The starting design was a 68-residue minibinder against a DHHA1 domain-containing protein from Gammaproteobacteria. It paired its second strand with a strand of the target and laid a long helix across the neighboring sheet and helices. All structures and binding effects described here were computed, and none of these binders was made or tested.

Target sequence: VVQKTDADIQHINGLLKAQKDQTVERVQANVELVSALQKQIEQLNQKLANFQASELIDQVQTIAGRQTLITAVQGVDAKSLRNLHGRVKSKLENAISVLAGVEGEKVSLLASVASQYTATLKAGDIIKHLATELGGKG

Starting binder sequence: SNIEYEFDPGGAPAMATMPPTVPGEDDTPPASEEEAERRRRERRRRMMRLIVPAGLRALAAAERLNNQ

Co-folded model of the target and the binder:
Amino acid sequence: VVQKTDADIQHINGLLKAQKDQTVERVQANVELVSALQKQIEQLNQKLANFQASELIDQVQTIAGRQTLITAVQGVDAKSLRNLHGRVKSKLENAISVLAGVEGEKVSLLASVASQYTATLKAGDIIKHLATELGGKG
Amino acid sequence: SNIEYEFDPGGAPAMATMPPTVPGEDDTPPASEEEAERRRRERRRRMMRLIVPAGLRALAAAERLNNQ
């Protein structure tokens, strides 16, 4: 047990390039660095989402008297698509949005209908028709 | 189909995630990993071109349903 523990610590110090009496300190520094990098990644993702949202808002059109945003974004998964929609919605409160995120071989679809239009349009119906057309053989 | 979405009667957004194709479309295996990647890129490019026209048709279809 003592021999195995010493061997493990020696291996850990080799990976950390640390002296024998600094193993715990070096591990703690790496843990803190990973945490800091994860926060920086999140902050950069938020900045990217803000820029993407601004670009999408420029694509809004008026269709049949309603503000309408129909567009696709490359490199966006379902979580990112929800985040992006939230940022767009904060600037387009009375709109119909149909957003698609295409990442790898997956397509995420999001439709949003402003409350003033929900008596005549349901977001679920829009998604159902869109998914059928895109999932069919075309 | 592998479509997932949620309904909220208060007008909340609807969302779905889907695979790129319906099973049974093209089942010929690619001859190489290079050909497989080419097919994936072409499928992605086609999907990007098709989404906006399909979205416009989906909106019109949903509106017709509610006008009946």

Binder residues A14, A16 and M18 formed backbone hydrogen bonds with target A111, L109 and V107, while the binder helix made contacts from R40 to N66. Each variant was built on, and compared with, the best design so far, called the baseline.

## Variant 1: E63R + L65H

On the binder helix, E63 formed a salt bridge with target R66, and L65 grazed target D125. In this model, E63R + L65H appeared to leave the binder no better or worse at binding. R63 sat near the like charge of target R66 but packed against target L121, so the effects may have offset each other. The baseline stayed unchanged.

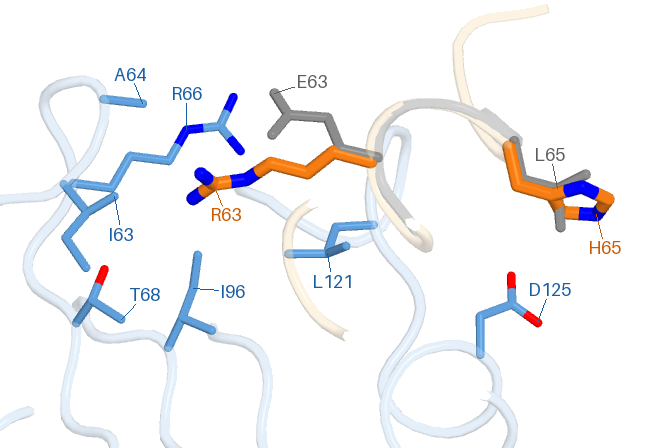
E63R + L65H near target R66, L121 and D125, with old side chains gray, new ones orange and target residues blue. Each close-up shows one of several predicted models, with close polar atoms joined by dashes; the description keeps to bonds found in a majority of the models.

## Variant 2: R40L

Binder helix residue R40 lay against target E105 and formed a salt bridge with it. Our model suggested that R40L had little effect on recognition, and it was not kept. Leucine touched target G104 and E105, perhaps compensating for the lost charge pair.

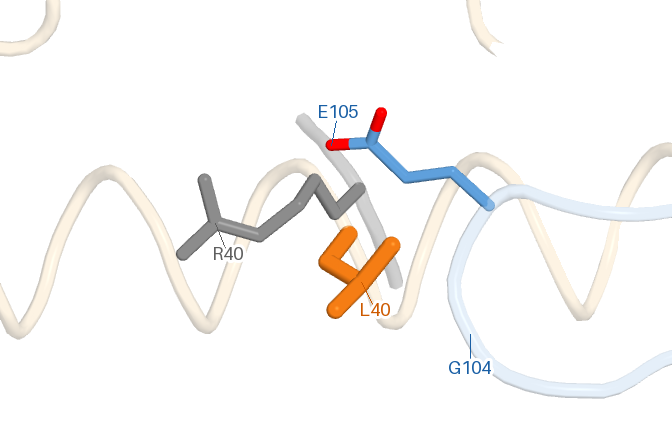
R40L beside target G104 and E105.

## Variant 3: E25D + A58Y

Binder loop residue E25 had no steady target contact, while helix residue A58 rested on target H129 and L130. Relative to the baseline, E25D + A58Y made the predicted interaction far weaker and was dropped. No reliable pose emerged. Tyrosine may have been too large for the alanine's space, though its effect was not isolated.

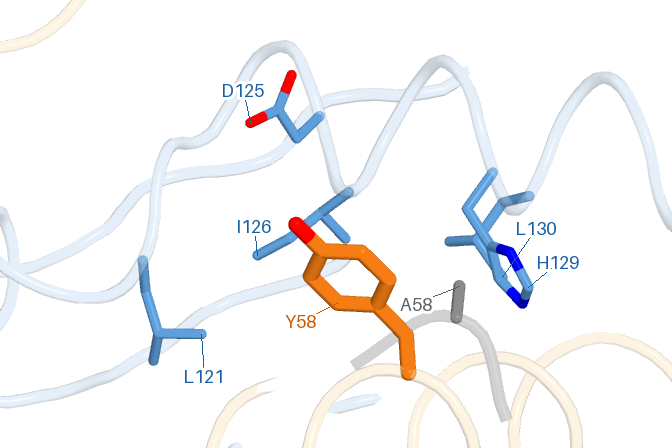
A58Y near target I126, H129 and L130.

## Variant 4: A12L

A12, in the loop before the binder's second strand, only brushed target A123. By the calculations, A12L appeared neutral and was not retained. Leucine found no lasting contact, so its extra hydrophobic surface probably went unused.

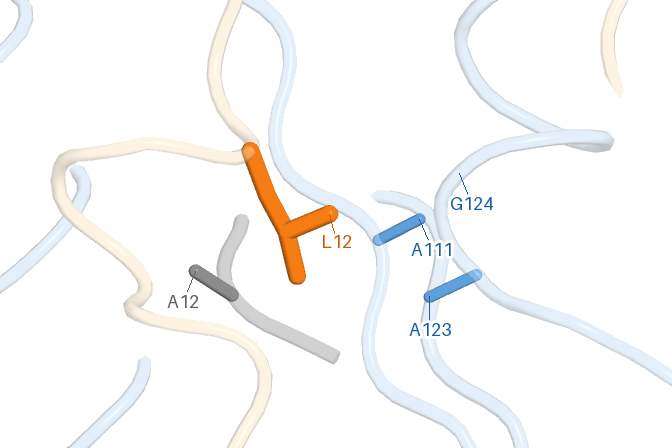
A12L near target A111, A123 and G124, with the old binder overlaid on the new pose.

## Variant 5: E25P + L59A

Binder E25 had no regular target partner, whereas helix residue L59 nestled against target L121 and I126. In this model, E25P + L59A appeared to leave the binder worse at binding, and the pair was discarded. The pose was uncertain. Alanine may have left a hydrophobic gap, or proline may have strained the loop.

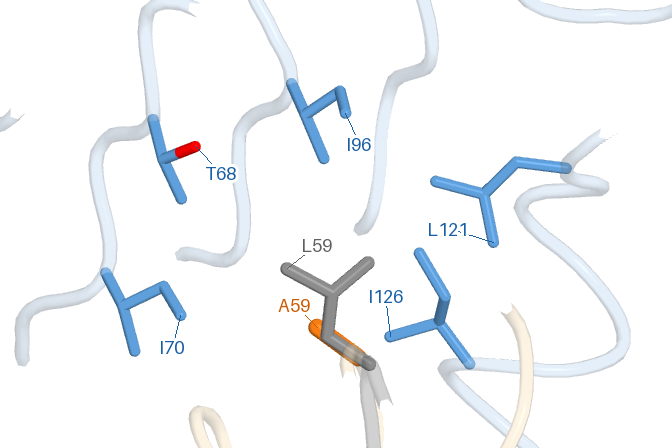
L59A among target I70, L121 and I126.

## Variant 6: T21H

Binder loop residue T21 scarcely reached target G135. Our model suggested that T21H greatly enhanced recognition, and it became the baseline. Histidine packed against G135, and binder Y5, F7 and T17 gained contacts with target A131, G124 and S108, respectively. The larger side chain may have helped seat both binder strands.

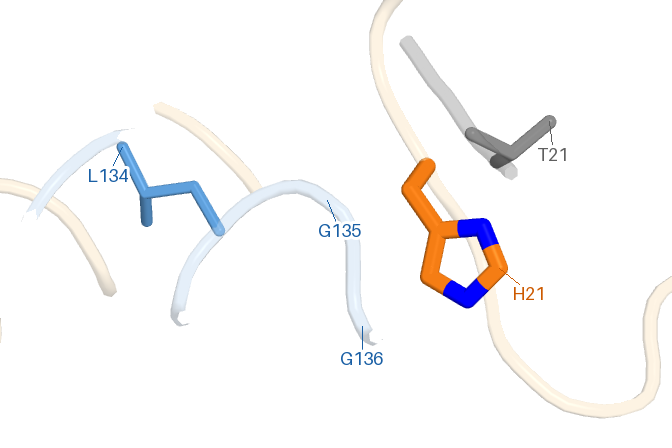
T21H beside target L134 and G135.

## Variant 7: E6W + M18Q

E6, on the binder's first strand, formed a salt bridge with target R82. Binder M18 paired with target V107 and packed among V107, A131 and L134. Against the baseline, E6W + M18Q made the modelled interaction much weaker and was rejected. W6 held no steady contact, and Q18 lost the backbone bond, merely skimming target L134 and G135. Polar glutamine probably suited this hydrophobic patch poorly, but the lost salt bridge could also have mattered.

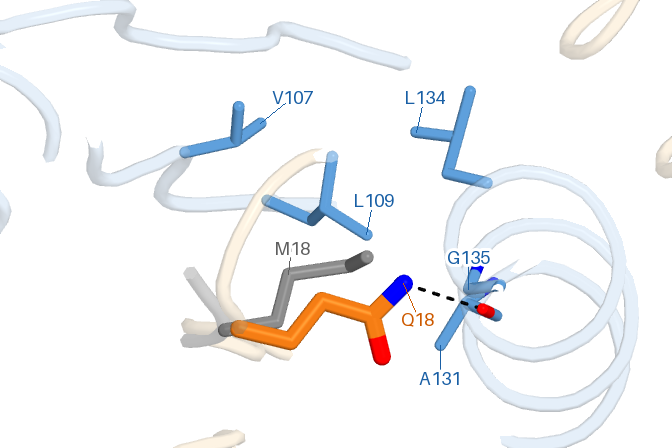
M18Q among target V107, A131 and L134.

## Variant 8: A61G + E63T

On the binder helix, A61 touched target H129 and E63 paired with target R66. In the prediction, A61G + E63T appeared neutral, so the baseline stood. Glycine kept only faint contact with H129, while threonine hydrogen-bonded to R66, plausibly standing in for the salt bridge.

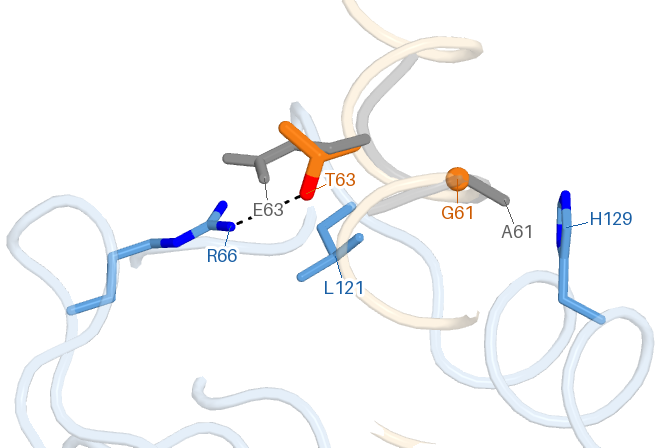
A61G + E63T near target R66, L121 and H129.

## Variant 9: M15K + R57E

Binder strand residue M15 lay against target A78 and L110, and helix residue R57 formed a salt bridge with target E133. In this model, M15K + R57E appeared to leave the binder far worse at binding, and the pair was dropped. Neither new residue held a contact, the pose shifted, and binder A14 lost its backbone bond to target A111. Placing a charge on a hydrophobic patch and setting glutamate against glutamate were both plausible causes.

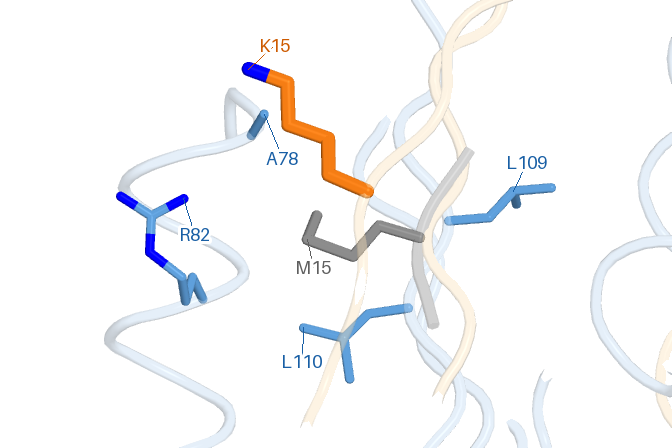
M15K near target A78, R82 and L110.

## Variant 10: A16S

Binder strand residue A16 met target L109 through both packing and a backbone hydrogen bond. Our model suggested that A16S hindered recognition, and it was not kept. Serine held neither contact, and the salt bridge from binder E6 to target R82 also disappeared. A hydroxyl is costly to bury without a partner, which may have unsettled the strand.

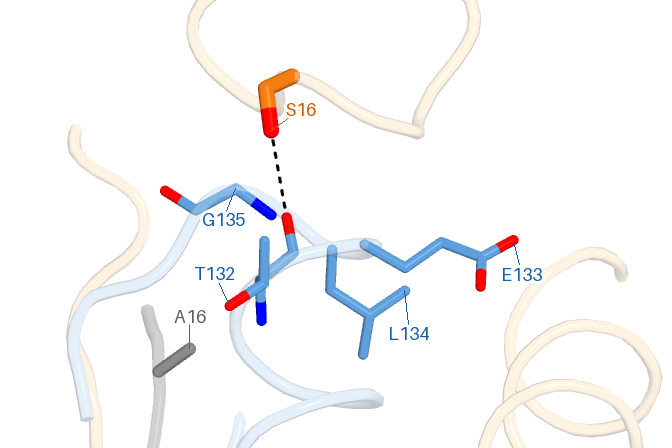
A16S with target T132, E133, L134 and G135, the old binder overlaid on the new pose.

## Variant 11: M47L

Binder helix residue M47 spanned target V107 and L134. Relative to the baseline, M47L weakened the predicted interaction and was discarded. Leucine retained V107 but lost L134, suggesting that the site favored methionine's reach and flexibility.

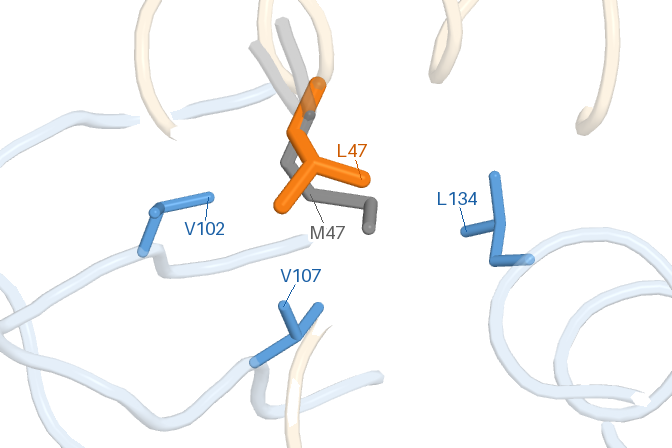
M47L among target V102, V107 and L134.

## Variant 12: R40F

Binder R40 still had its packing and salt bridge with target E105. By the calculations, R40F appeared to compromise binding severely and was rejected. Phenylalanine touched target G104 and E105, and binder T17 lost target S108. Leucine had made the same local contacts on the earlier baseline without penalty, so losing the salt bridge did not by itself explain this result.

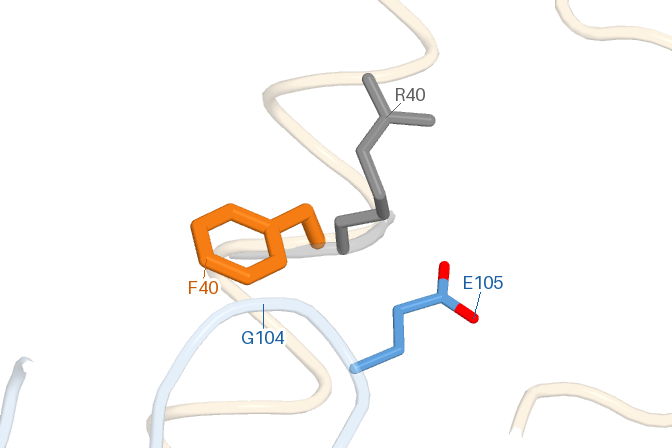
R40F beside target G104 and E105.

## Variant 13: H21M + G55S

Binder loop residue H21 rested on target G135, and helix residue G55 lightly touched target I70 and L130. In this model, H21M + G55S appeared to leave the binder much worse at binding, and the baseline stood. M21 lacked steady contact, while S55 pressed against target I70, V98 and L130. A loosened loop, crowding beneath the helix, or both may have been responsible.

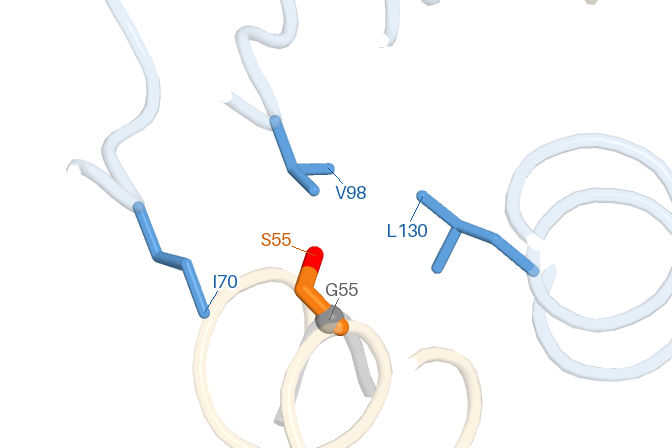
G55S among target I70, V98 and L130.

## Variant 14: A16D + A62I

Binder A16 paired with target L109, and helix residue A62 sat against target D125 and I126. Our model suggested that A16D + A62I greatly hindered recognition, and the pair was dropped. I62 added target L121 and H129 to its contacts, but D16 disengaged and the pose shifted. As with serine, polarity at position 16 was a likely problem, though isoleucine's bulk may have contributed.

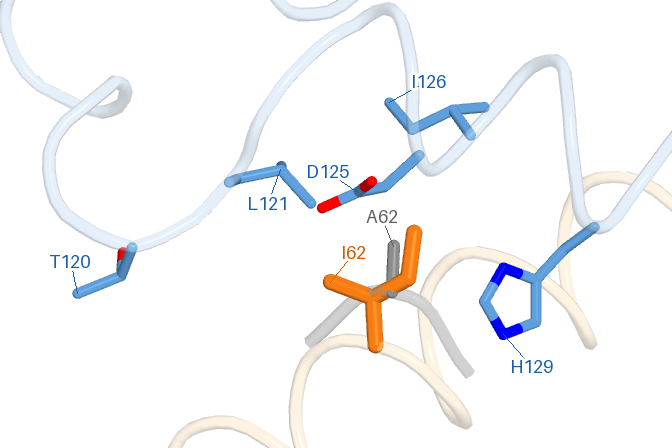
A62I near target L121, D125, I126 and H129.

## Variant 15: P13F + L56Y

Binder strand residue P13 contacted target H85 and L110, and helix residue L56 contacted target I70. Relative to the baseline, P13F + L56Y strengthened the predicted interaction, and both substitutions were carried forward. F13 additionally reached target R82, and Y56 reached target I63. Binder G11 and A12 gained backbone hydrogen bonds with target A123 and V113. Removing proline's constraint may have extended the strand pairing, although neither substitution was tried alone.

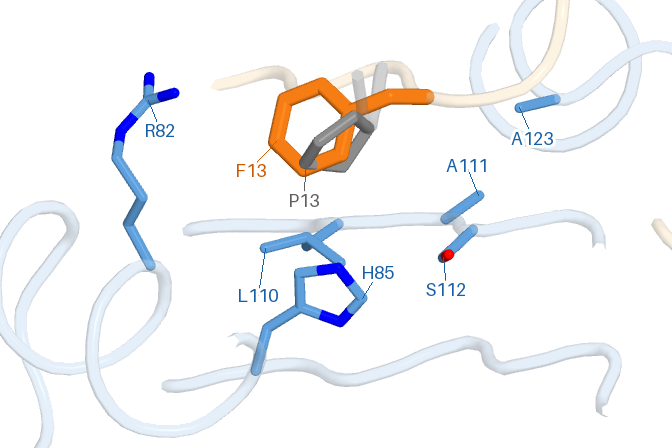
P13F near target R82, H85 and L110.

## Variant 16: M48L + N66F

On the binder helix, M48 covered target A72, V73, Q74 and V102, and N66 touched target T120. In the prediction, M48L + N66F appeared neutral and was not retained. L48 lost only V73, F66 stayed on T120, and binder R40 formed a salt bridge with target E105. The largely preserved packing probably accounted for the tie.

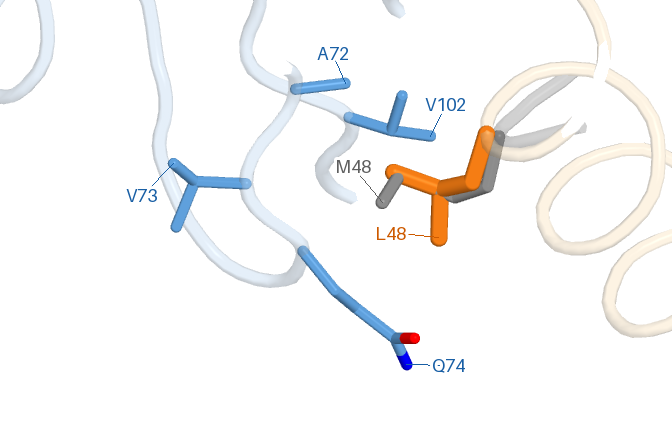
M48L among target A72, V73, Q74 and V102.

## Variant 17: A12E + P20I

In the loops flanking the binder's second strand, A12 bonded to the backbone of target V113, and P20 lay on target E105 and V107. In this model, A12E + P20I appeared to leave the binder better at binding, and this became the baseline. E12 kept its bond and added packing on target S115. I20 contacted target E105 and K106 and gained a backbone hydrogen bond with E105. Unlike proline, isoleucine has a backbone NH, which may have helped, but the credit belonged to the pair.

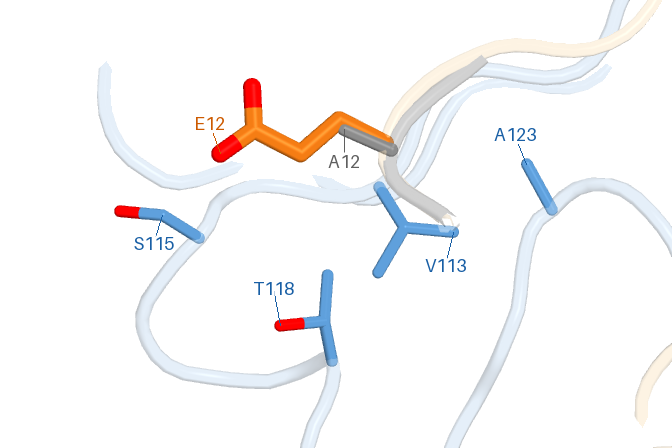
A12E near target V113, S115 and T118.

## Variant 18: H21Q + Y56L

Binder H21 now only grazed target L134, while Y56 hydrogen-bonded to target Q61 and covered target I63 and I70. Our model suggested that H21Q + Y56L left recognition about the same, so the baseline stood. Q21 brushed target L134 and G135, and L56 kept only I70. This hinted that tyrosine's extra contacts were dispensable, unless glutamine masked their loss.

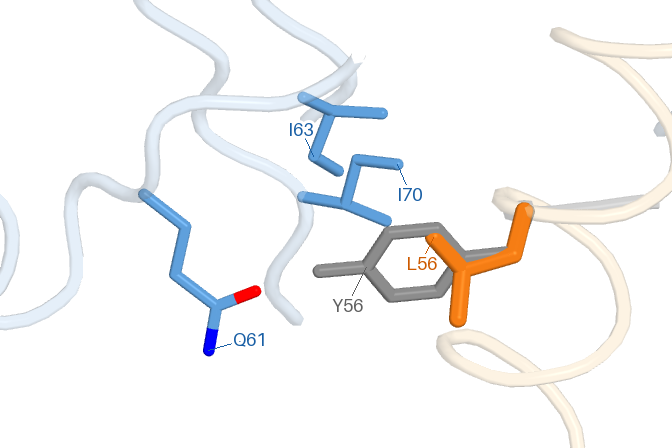
Y56L beside target Q61, I63 and I70.

## The resulting design

The best design overall was variant 17, carrying A12E + P13F + P20I + T21H + L56Y. It was predicted to bind far better than the start, with a confidently modelled interface.

Final binder sequence: SNIEYEFDPGGEFAMATMPIHVPGEDDTPPASEEEAERRRRERRRRMMRLIVPAGYRALAAAERLNNQ

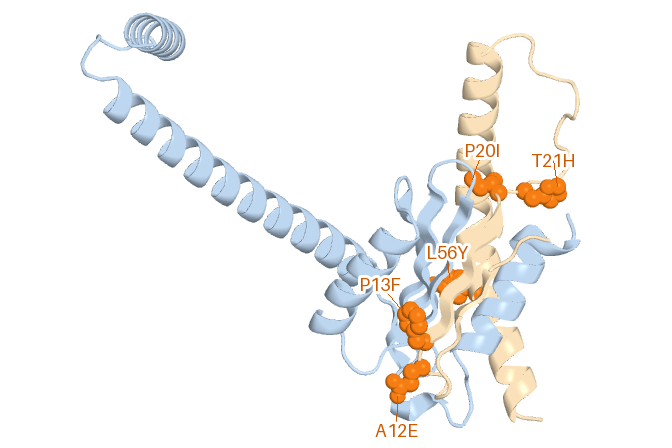
The final complex, with the target pale blue, the binder pale orange and side chains that differ from the start as orange spheres.

## What this target wanted

The predictions favored a binder strand paired along target V107 to A111 through positions 14, 16 and 18, with further backbone bonds at 11, 12 and 20. Both improving pairs replaced a proline near an end of this strand with a hydrophobic residue, F13 or I20. Alanine was favored at 16, methionine remained at 15 and 18, and histidine outperformed threonine at 21, where glutamine was later tolerated in a pair.

On the binder helix, the predictions favored long, flexible M47, and the best design kept hydrophobic L59, small residues at 55, 58 and 62, and R57 opposite target E133. Positions 48, 56, 61, 63, 65 and 66 appeared more forgiving. The clearest changes to avoid were a polar residue at 16, leucine at 47 and phenylalanine at 40. Paired substitutions also argued, less directly, against polar side chains at 15 and 18, charge reversal at 57 and added bulk where the helix lay close to the target.